# Refining a minibinder against a LysR family regulator

The target is a DNA-binding transcriptional regulator of the LysR family, from Actinomycetes, and the sequence may cover just one domain.

Target sequence: MGKSGMAISLDLFRTFLAVHRTGSVTAAAHTLGLSQPAVSAQVRALETALERRLFDRLPRGVAPTPAADELARRLAAPLDALEEAVGAGPGPEAWCTWAVPPSCSPPASCARSSRCSPGA

Starting 72-residue minibinder: SRRTITLDISFERDGKRYFQRKTLIVEDGEPRFRRDPLRVEGPGDGSVDEERIARLVRLILLTILEWLEENN

The two are predicted to dock like this:
Amino acid sequence: MGKSGMAISLDLFRTFLAVHRTGSVTAAAHTLGLSQPAVSAQVRALETALERRLFDRLPRGVAPTPAADELARRLAAPLDALEEAVGAGPGPEAWCTWAVPPSCSPPASCARSSRCSPGA
Amino acid sequence: SRRTITLDISFERDGKRYFQRKTLIVEDGEPRFRRDPLRVEGPGDGSVDEERIARLVRLILLTILEWLEENN
């Protein structure tokens, strides 16, 4: 019998959310600053680790499963907050909450945090 | 039976690298966290809110566990 544990990089969940938000591996790759094969590999790695299918392939992108919709709904806020916390210096953290497609941005506040990378 | 879920996070701030590995242990349906402090290459200077990061990582792990149980 094998081990019954899993180790998952947080970056896989960030990639998952980008794909879910855009509906497209190509668009998510552009947002994350990664190649399409890297994004596809990261999504597959997450599905393998969770033992759950999250996306179905379509000719024009991907369709999330209902399980993926629920995961995205639950994880978006805490992952955004974590990204804000890791990207903040001393001071206001509002800027990192603006670096999200597809409706990235009213201007200004996000421009101050070059370390709050959407591609991490 | 005993299962674990481990979440790895790493990031860089002000030229320092930070690592956290947090493990949720589920044994006979009882979840608990292993104590794993945030790790820093070199001496920490206190500029990172380690407690907030730890709380968020724990929240994410519990969220994943609950999701797994509901989507079984």

The site combines a target strand, Met6 to Ser9, with a largely hydrophobic surface that includes Leu10, Phe13 and the helical stretch from Ala67 to Val86. The binder's first strand pairs with the target strand through backbone hydrogen bonds, while its helix lies along the hydrophobic surface. All structures and binding outcomes here are computed, not measured.

## S10R + V57A

In a word, the prediction for S10R + V57A is better. Binder position 10, on the first strand, has no steady target contact as serine or arginine. In the helix, Ala57 gives up the valine's packing on target Leu82, and binder Leu68 loses contact with target Leu50. These contacts do not explain the gain, and neither substitution can be credited alone. Both are carried forward as the current lead.

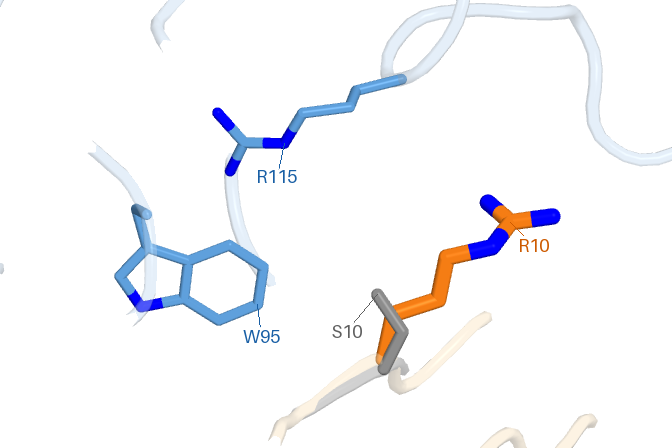
S10R near target Trp95 and Arg115, with the old binder overlaid on the new pose, the old side chain gray, the new one orange and target residues blue. Throughout, dashed lines are the polar contacts of just the one model drawn; some don't hold up in repeat predictions, and the text doesn't count them.

## L7Y + W67D

With L7Y + W67D in place, the binder is predicted to fall far behind the current lead. On the strand, Tyr7 keeps the leucine's contacts with target Leu10 and Phe13 and adds Leu82. In the helix, Trp67 packs against target Leu50, Arg52, Leu54, Ala67, Glu70 and Leu71, and hydrogen-bonds to the Ala67 backbone. Aspartate forms a salt bridge and a backbone hydrogen bond with target Arg52 but packs only on Leu71. Losing the broad indole ring is the likely cause, although Tyr7 may contribute. Both are dropped.

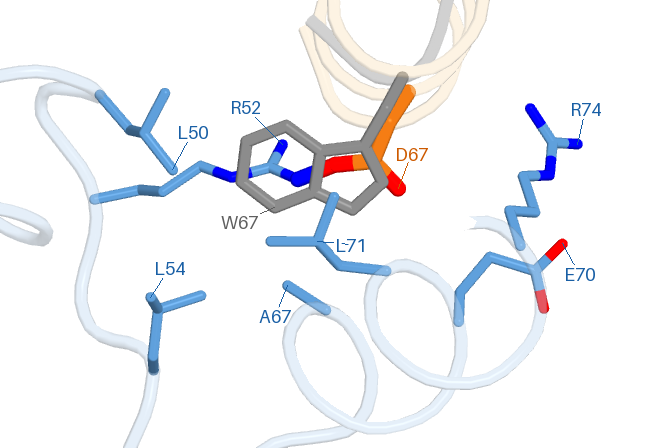
W67D among target Leu50, Arg52, Leu54, Ala67, Glu70, Leu71 and Arg74.

## T6S

On its own, T6S improves predicted affinity. Serine, which lacks threonine's methyl group, makes the same backbone hydrogen bonds with target Met6 and Ile8 and still packs on Ala7. Elsewhere, binder Leu68 trades target Met6 for Leu50. The local contacts offer no explanation for the improvement. Ser6 joins the lead.

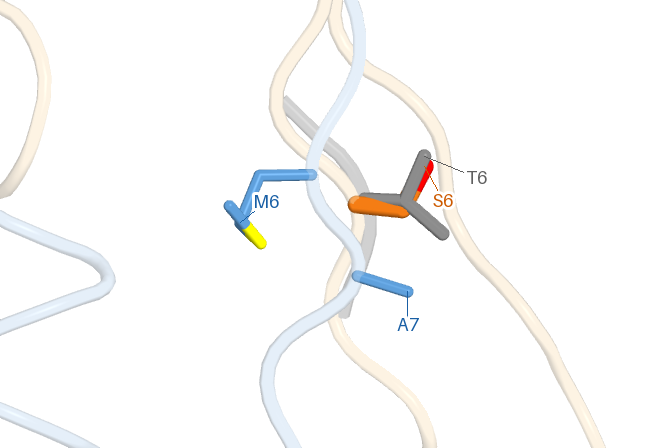
T6S beside target Met6 and Ala7.

## S6T + E66K + W67F

The computed verdict on S6T + E66K + W67F is worse. Thr6 preserves the strand pairing but reverses the previous substitution. In the helix, Glu66 only grazes target Arg74, whereas lysine packs against it, bringing like charges together. Phe67 retains only target Ala67 and Leu71 and has no ring NH to donate a hydrogen bond. The smaller ring probably fills the pocket less well, but any of the three could contribute, and none is kept.

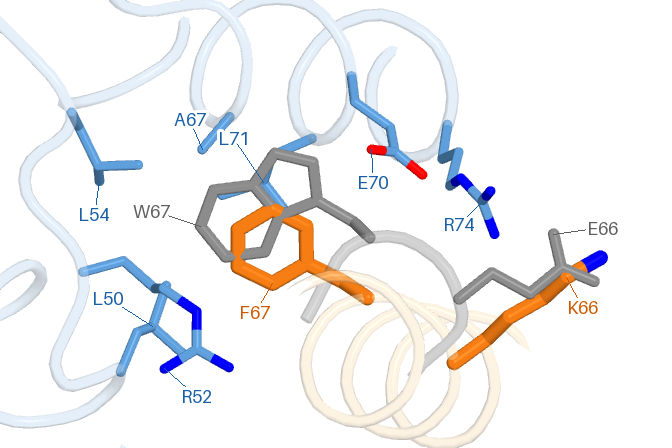
W67F and E66K with target Leu50, Arg52, Leu54, Ala67, Glu70, Leu71 and Arg74.

## D49P + L56I

Carrying D49P + L56I, the binder roughly matches the current lead in predicted binding. Pro49 packs on target Ala85 from a loop position that had no steady contact. In the helix, Ile56 keeps the leucine's contacts with target Ala81 and Leu82 and adds Pro78, while binder Ile60 loses target Leu75. The gains and the loss may offset each other. The lead stands.

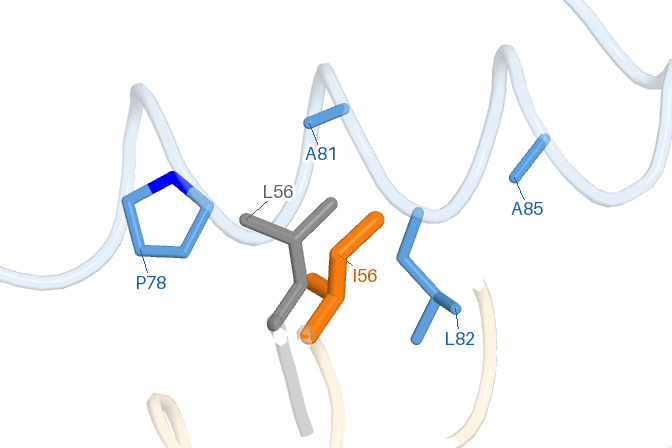
L56I with target Pro78, Ala81, Leu82 and Ala85.

## D45S + L56I + L59I

D45S + L56I + L59I leaves predicted affinity about where it was. Binder loop position 45 has no steady contact before or after. Ile56 again reaches target Pro78, but Ile59 only brushes that proline, where leucine packed on it. Binder Ile60 loses target Leu75, and binder Arg13 loses a hydrogen bond to the target Ala85 backbone. The helix seems to tolerate these leucine isomers, but the design is not adopted.

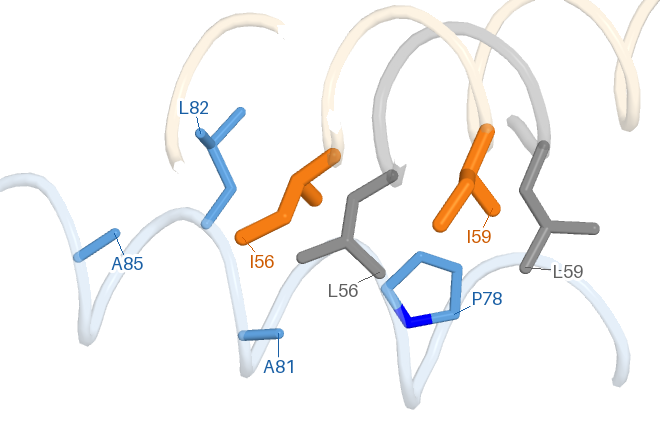
L56I and L59I facing target Pro78, Ala81, Leu82 and Ala85.

## L56I + T63I

Neutral best describes the prediction for L56I + T63I. At helix position 63, isoleucine replaces threonine's hydroxyl with hydrocarbon and packs on the same target residues, Arg74 and Leu75. Ile56 adds target Pro78, while binder Ile60 loses target Leu82. The packing appears redistributed rather than improved, and neither substitution is retained.

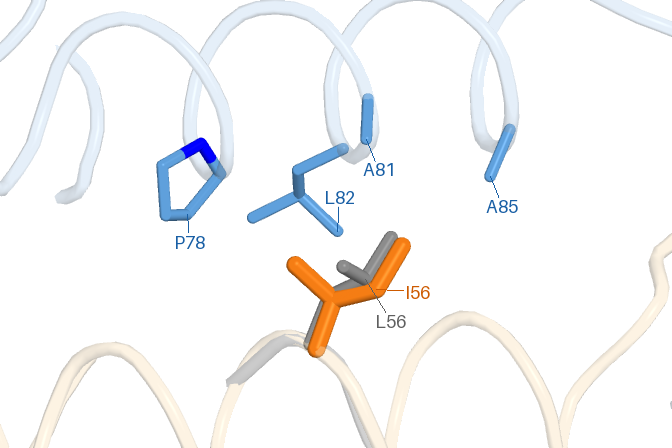
L56I near target Pro78, Ala81, Leu82 and Ala85, with the old binder overlaid on the new pose.

## L59R

With L59R, the binder is predicted to perform much like the current lead. Arginine packs on target Pro78 as leucine does, plausibly using its aliphatic stem while the charged tip stays in solvent. The lead keeps Leu59.

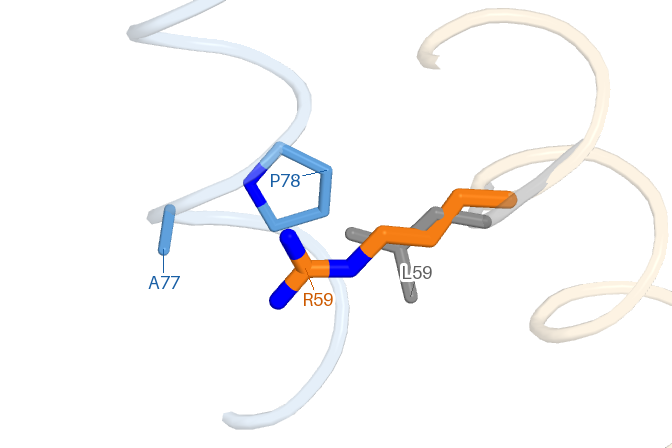
L59R beside target Ala77 and Pro78.

## K22H + T63I + L65Y

K22H + T63I + L65Y greatly improves predicted affinity. Binder positions 22, on the second strand, and 65, in the helix, have no steady target contact before or after. Ile63 packs on target Arg74 and Leu75, as threonine did. Binder Leu68 gains target Met6, while binder Arg13 loses its hydrogen bond to target Ala85.

Such small contact changes do not explain so large a gain. Isoleucine suits a hydrophobic neighbor, yet T63I brought no benefit alongside L56I. An effect on the binder's own fold is possible, but no substitution is isolated. All three enter the lead.

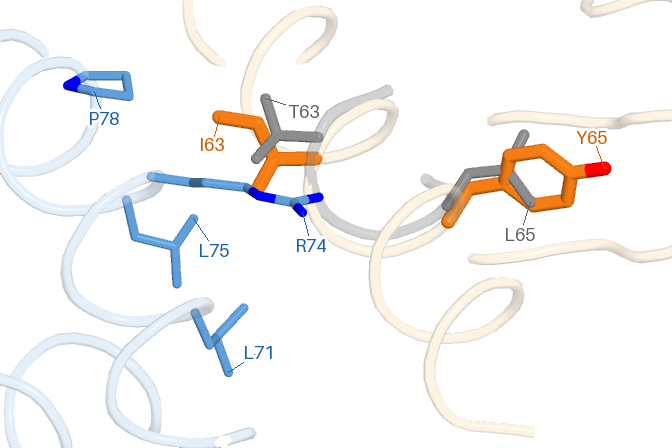
T63I and L65Y with target Leu71, Arg74, Leu75 and Pro78.

## S6T + F19R

The prediction for S6T + F19R amounts to a tie. Thr6 keeps serine's contacts with target Met6, Ala7 and Ile8, and position 19, on the binder's second strand, has no steady contact either way. Serine's earlier advantage may therefore depend on context, or be masked by Arg19. The lead is unchanged.

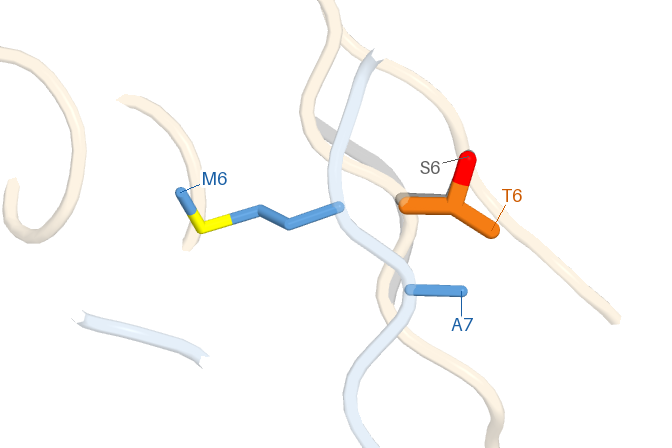
S6T next to target Met6 and Ala7.

## T4I + S47P

With T4I + S47P in place, modelled binding is about level with the current lead. On the strand, Ile4 keeps the backbone hydrogen bond with target Met6 and adds packing on Gly5. Binder loop position 47 makes no steady contact as serine or proline. A contact with tiny glycine probably buries little surface, and both substitutions are set aside.

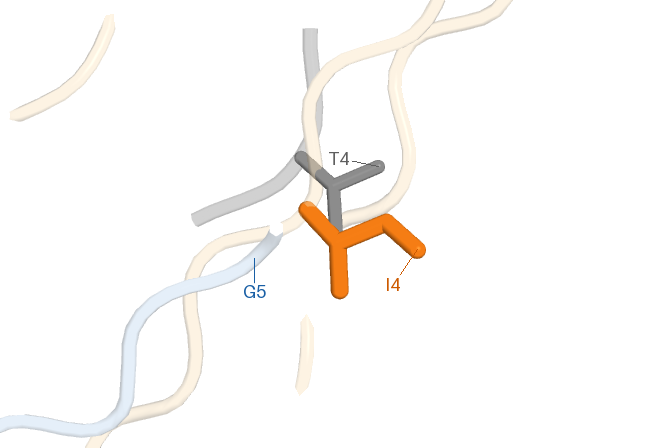
T4I beside target Gly5.

## D45S + L56I + E66R

D45S + L56I + E66R makes little difference to predicted affinity. Ser45 has no steady contact, and Ile56 again gains target Pro78 as binder Ile60 loses target Leu75. Arg66, like the glutamate it replaces, only skims target Arg74, which may be why reversing the charge carries no evident cost. None is kept.

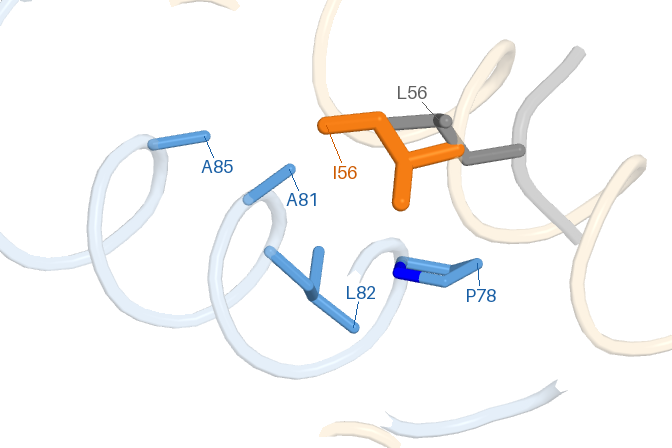
L56I against target Pro78, Ala81, Leu82 and Ala85.

## D8E

Summed up in a word, D8E is neutral in the prediction. Both residues form backbone hydrogen bonds with target Ile8 and Leu10. Lengthening the side chain presumably matters little when the main chain makes the contact. Asp8 stays.

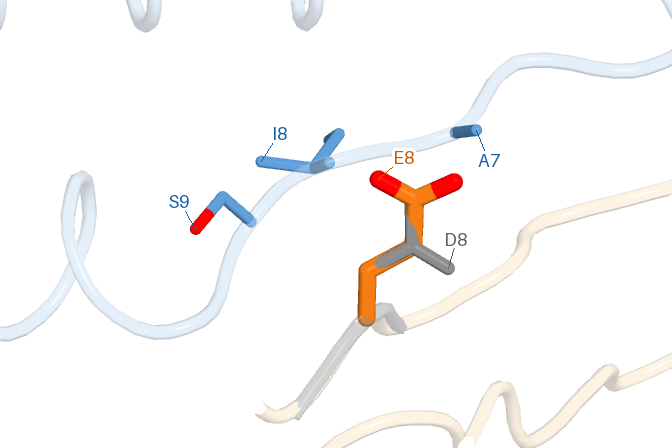
D8E alongside target Ala7, Ile8 and Ser9.

## S6D + R10L + E66N

Bearing S6D + R10L + E66N, the binder is expected to bind about as well as the current lead. Asp6 preserves the strand pairing, and Asn66, like glutamate, scarcely meets target Arg74. Arg10 only brushes target Ser9 and Asp11, whereas Leu10 packs on target Pro90, Trp95 and Trp98. Binder Arg17 and Phe19 also reach that Trp98. This extra packing outside the main site brings no net gain, so the lead remains.

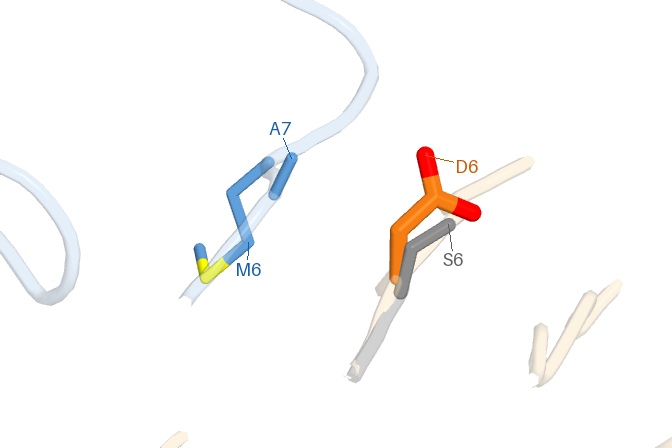
S6D near target Met6 and Ala7, with the old binder overlaid on the new pose.

## D8S + L56K + L59N

Predicted affinity stays roughly the same with D8S + L56K + L59N. Ser8 keeps the backbone bonds to target Ile8 and Leu10. Lys56 still packs on target Ala81 and Leu82, presumably through its methylene groups, while Asn59 makes only glancing contact with target Pro78. Binder Ile53 shifts from target Leu82 to Ala85, Ile63 gains target Pro78, and Ile60 loses target Leu75. Positions 56 and 59 seem to accept polar groups, but the design is not adopted.

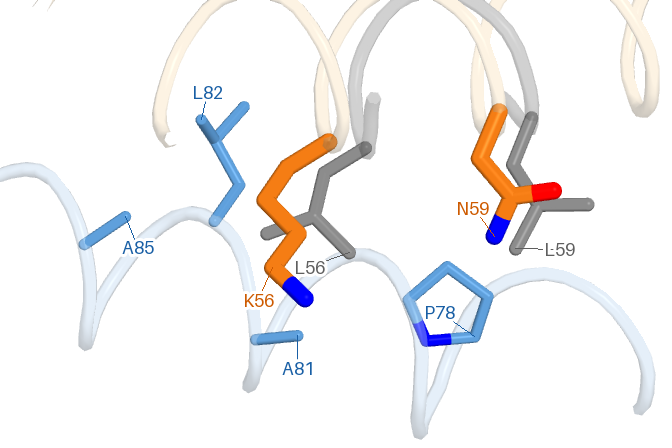
L56K and L59N with target Pro78, Ala81, Leu82 and Ala85.

## T4Q + S6V + W67E

The computed verdict on T4Q + S6V + W67E is far worse. Gln4 packs on target Gly5 but loses the backbone bond to Met6, while Val6 keeps its strand contacts. Glu67 surrenders the tryptophan's packing and hydrogen bond, merely grazing target Arg52, Ala67 and Arg74. Binder Ile60 loses target Pro78 and Leu79, and Ile9 loses target Leu82. A new salt bridge from binder Glu66 to target Arg74 does not compensate. The vacated pocket is the likeliest cause, though the strand changes may add to it. All three are dropped.

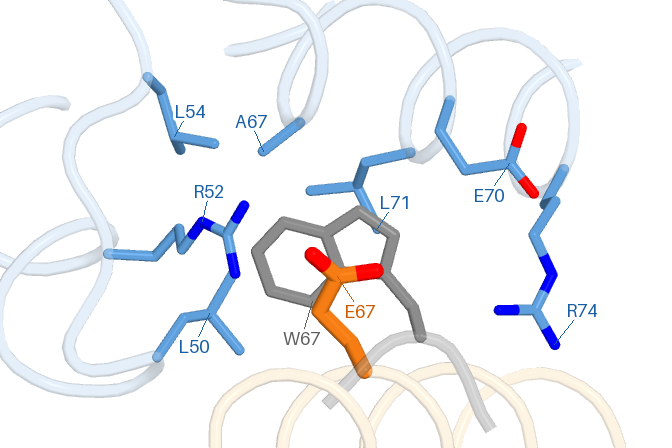
W67E among target Leu50, Arg52, Leu54, Ala67, Glu70, Leu71 and Arg74.

## The final design

The best design carries T6S + S10R + K22H + V57A + T63I + L65Y. It is predicted to bind far better than the starting binder, with a confidently modelled interface.

Final sequence: SRRTISLDIRFERDGKRYFQRHTLIVEDGEPRFRRDPLRVEGPGDGSVDEERIARLARLILLIIYEWLEENN

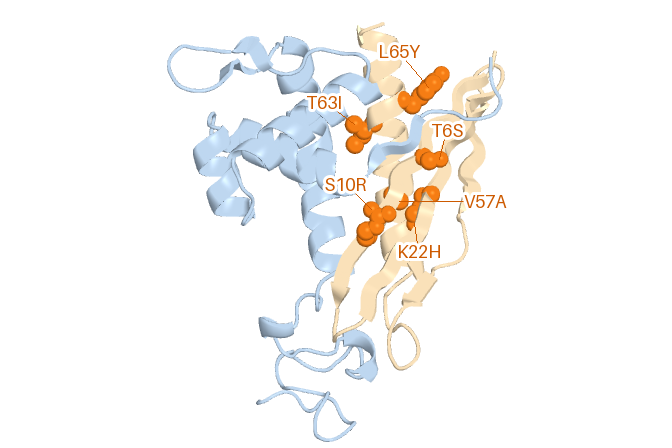
The final complex, with the target pale blue, the binder pale orange and side chains that differ from the start as orange spheres.

## What this target wants

The predictions favor tryptophan at binder position 67, where it packs among target Leu50, Arg52, Leu54, Ala67, Glu70 and Leu71 and donates a hydrogen bond. Every design replacing it fares worse, and far worse with an acidic residue, although each also carries other substitutions.

They also favor continuous backbone pairing through binder positions 4, 6 and 8. Side chains there can vary, with serine preferred at 6 in one comparison. Hydrophobic Ile5, Leu7, Ile9 and Phe11 on the binder's strand, and Ile53, Ile60, Ile63, Ile64 and Leu68 on its helix, cover the target's nonpolar surface. Binder Arg52 and Glu70 form salt bridges with target Glu84 and Arg74, respectively. Most of these residues were never varied, so their roles rest on the modelled contacts.

Binder positions 56, 59 and 66 appear tolerant, and added peripheral contacts bring no predicted gain. His22 and Tyr65 are worth keeping with Ile63, since the largest gain comes with that set. Above all, the predictions argue against shrinking the side chain at position 67 or trading its packing for a salt bridge.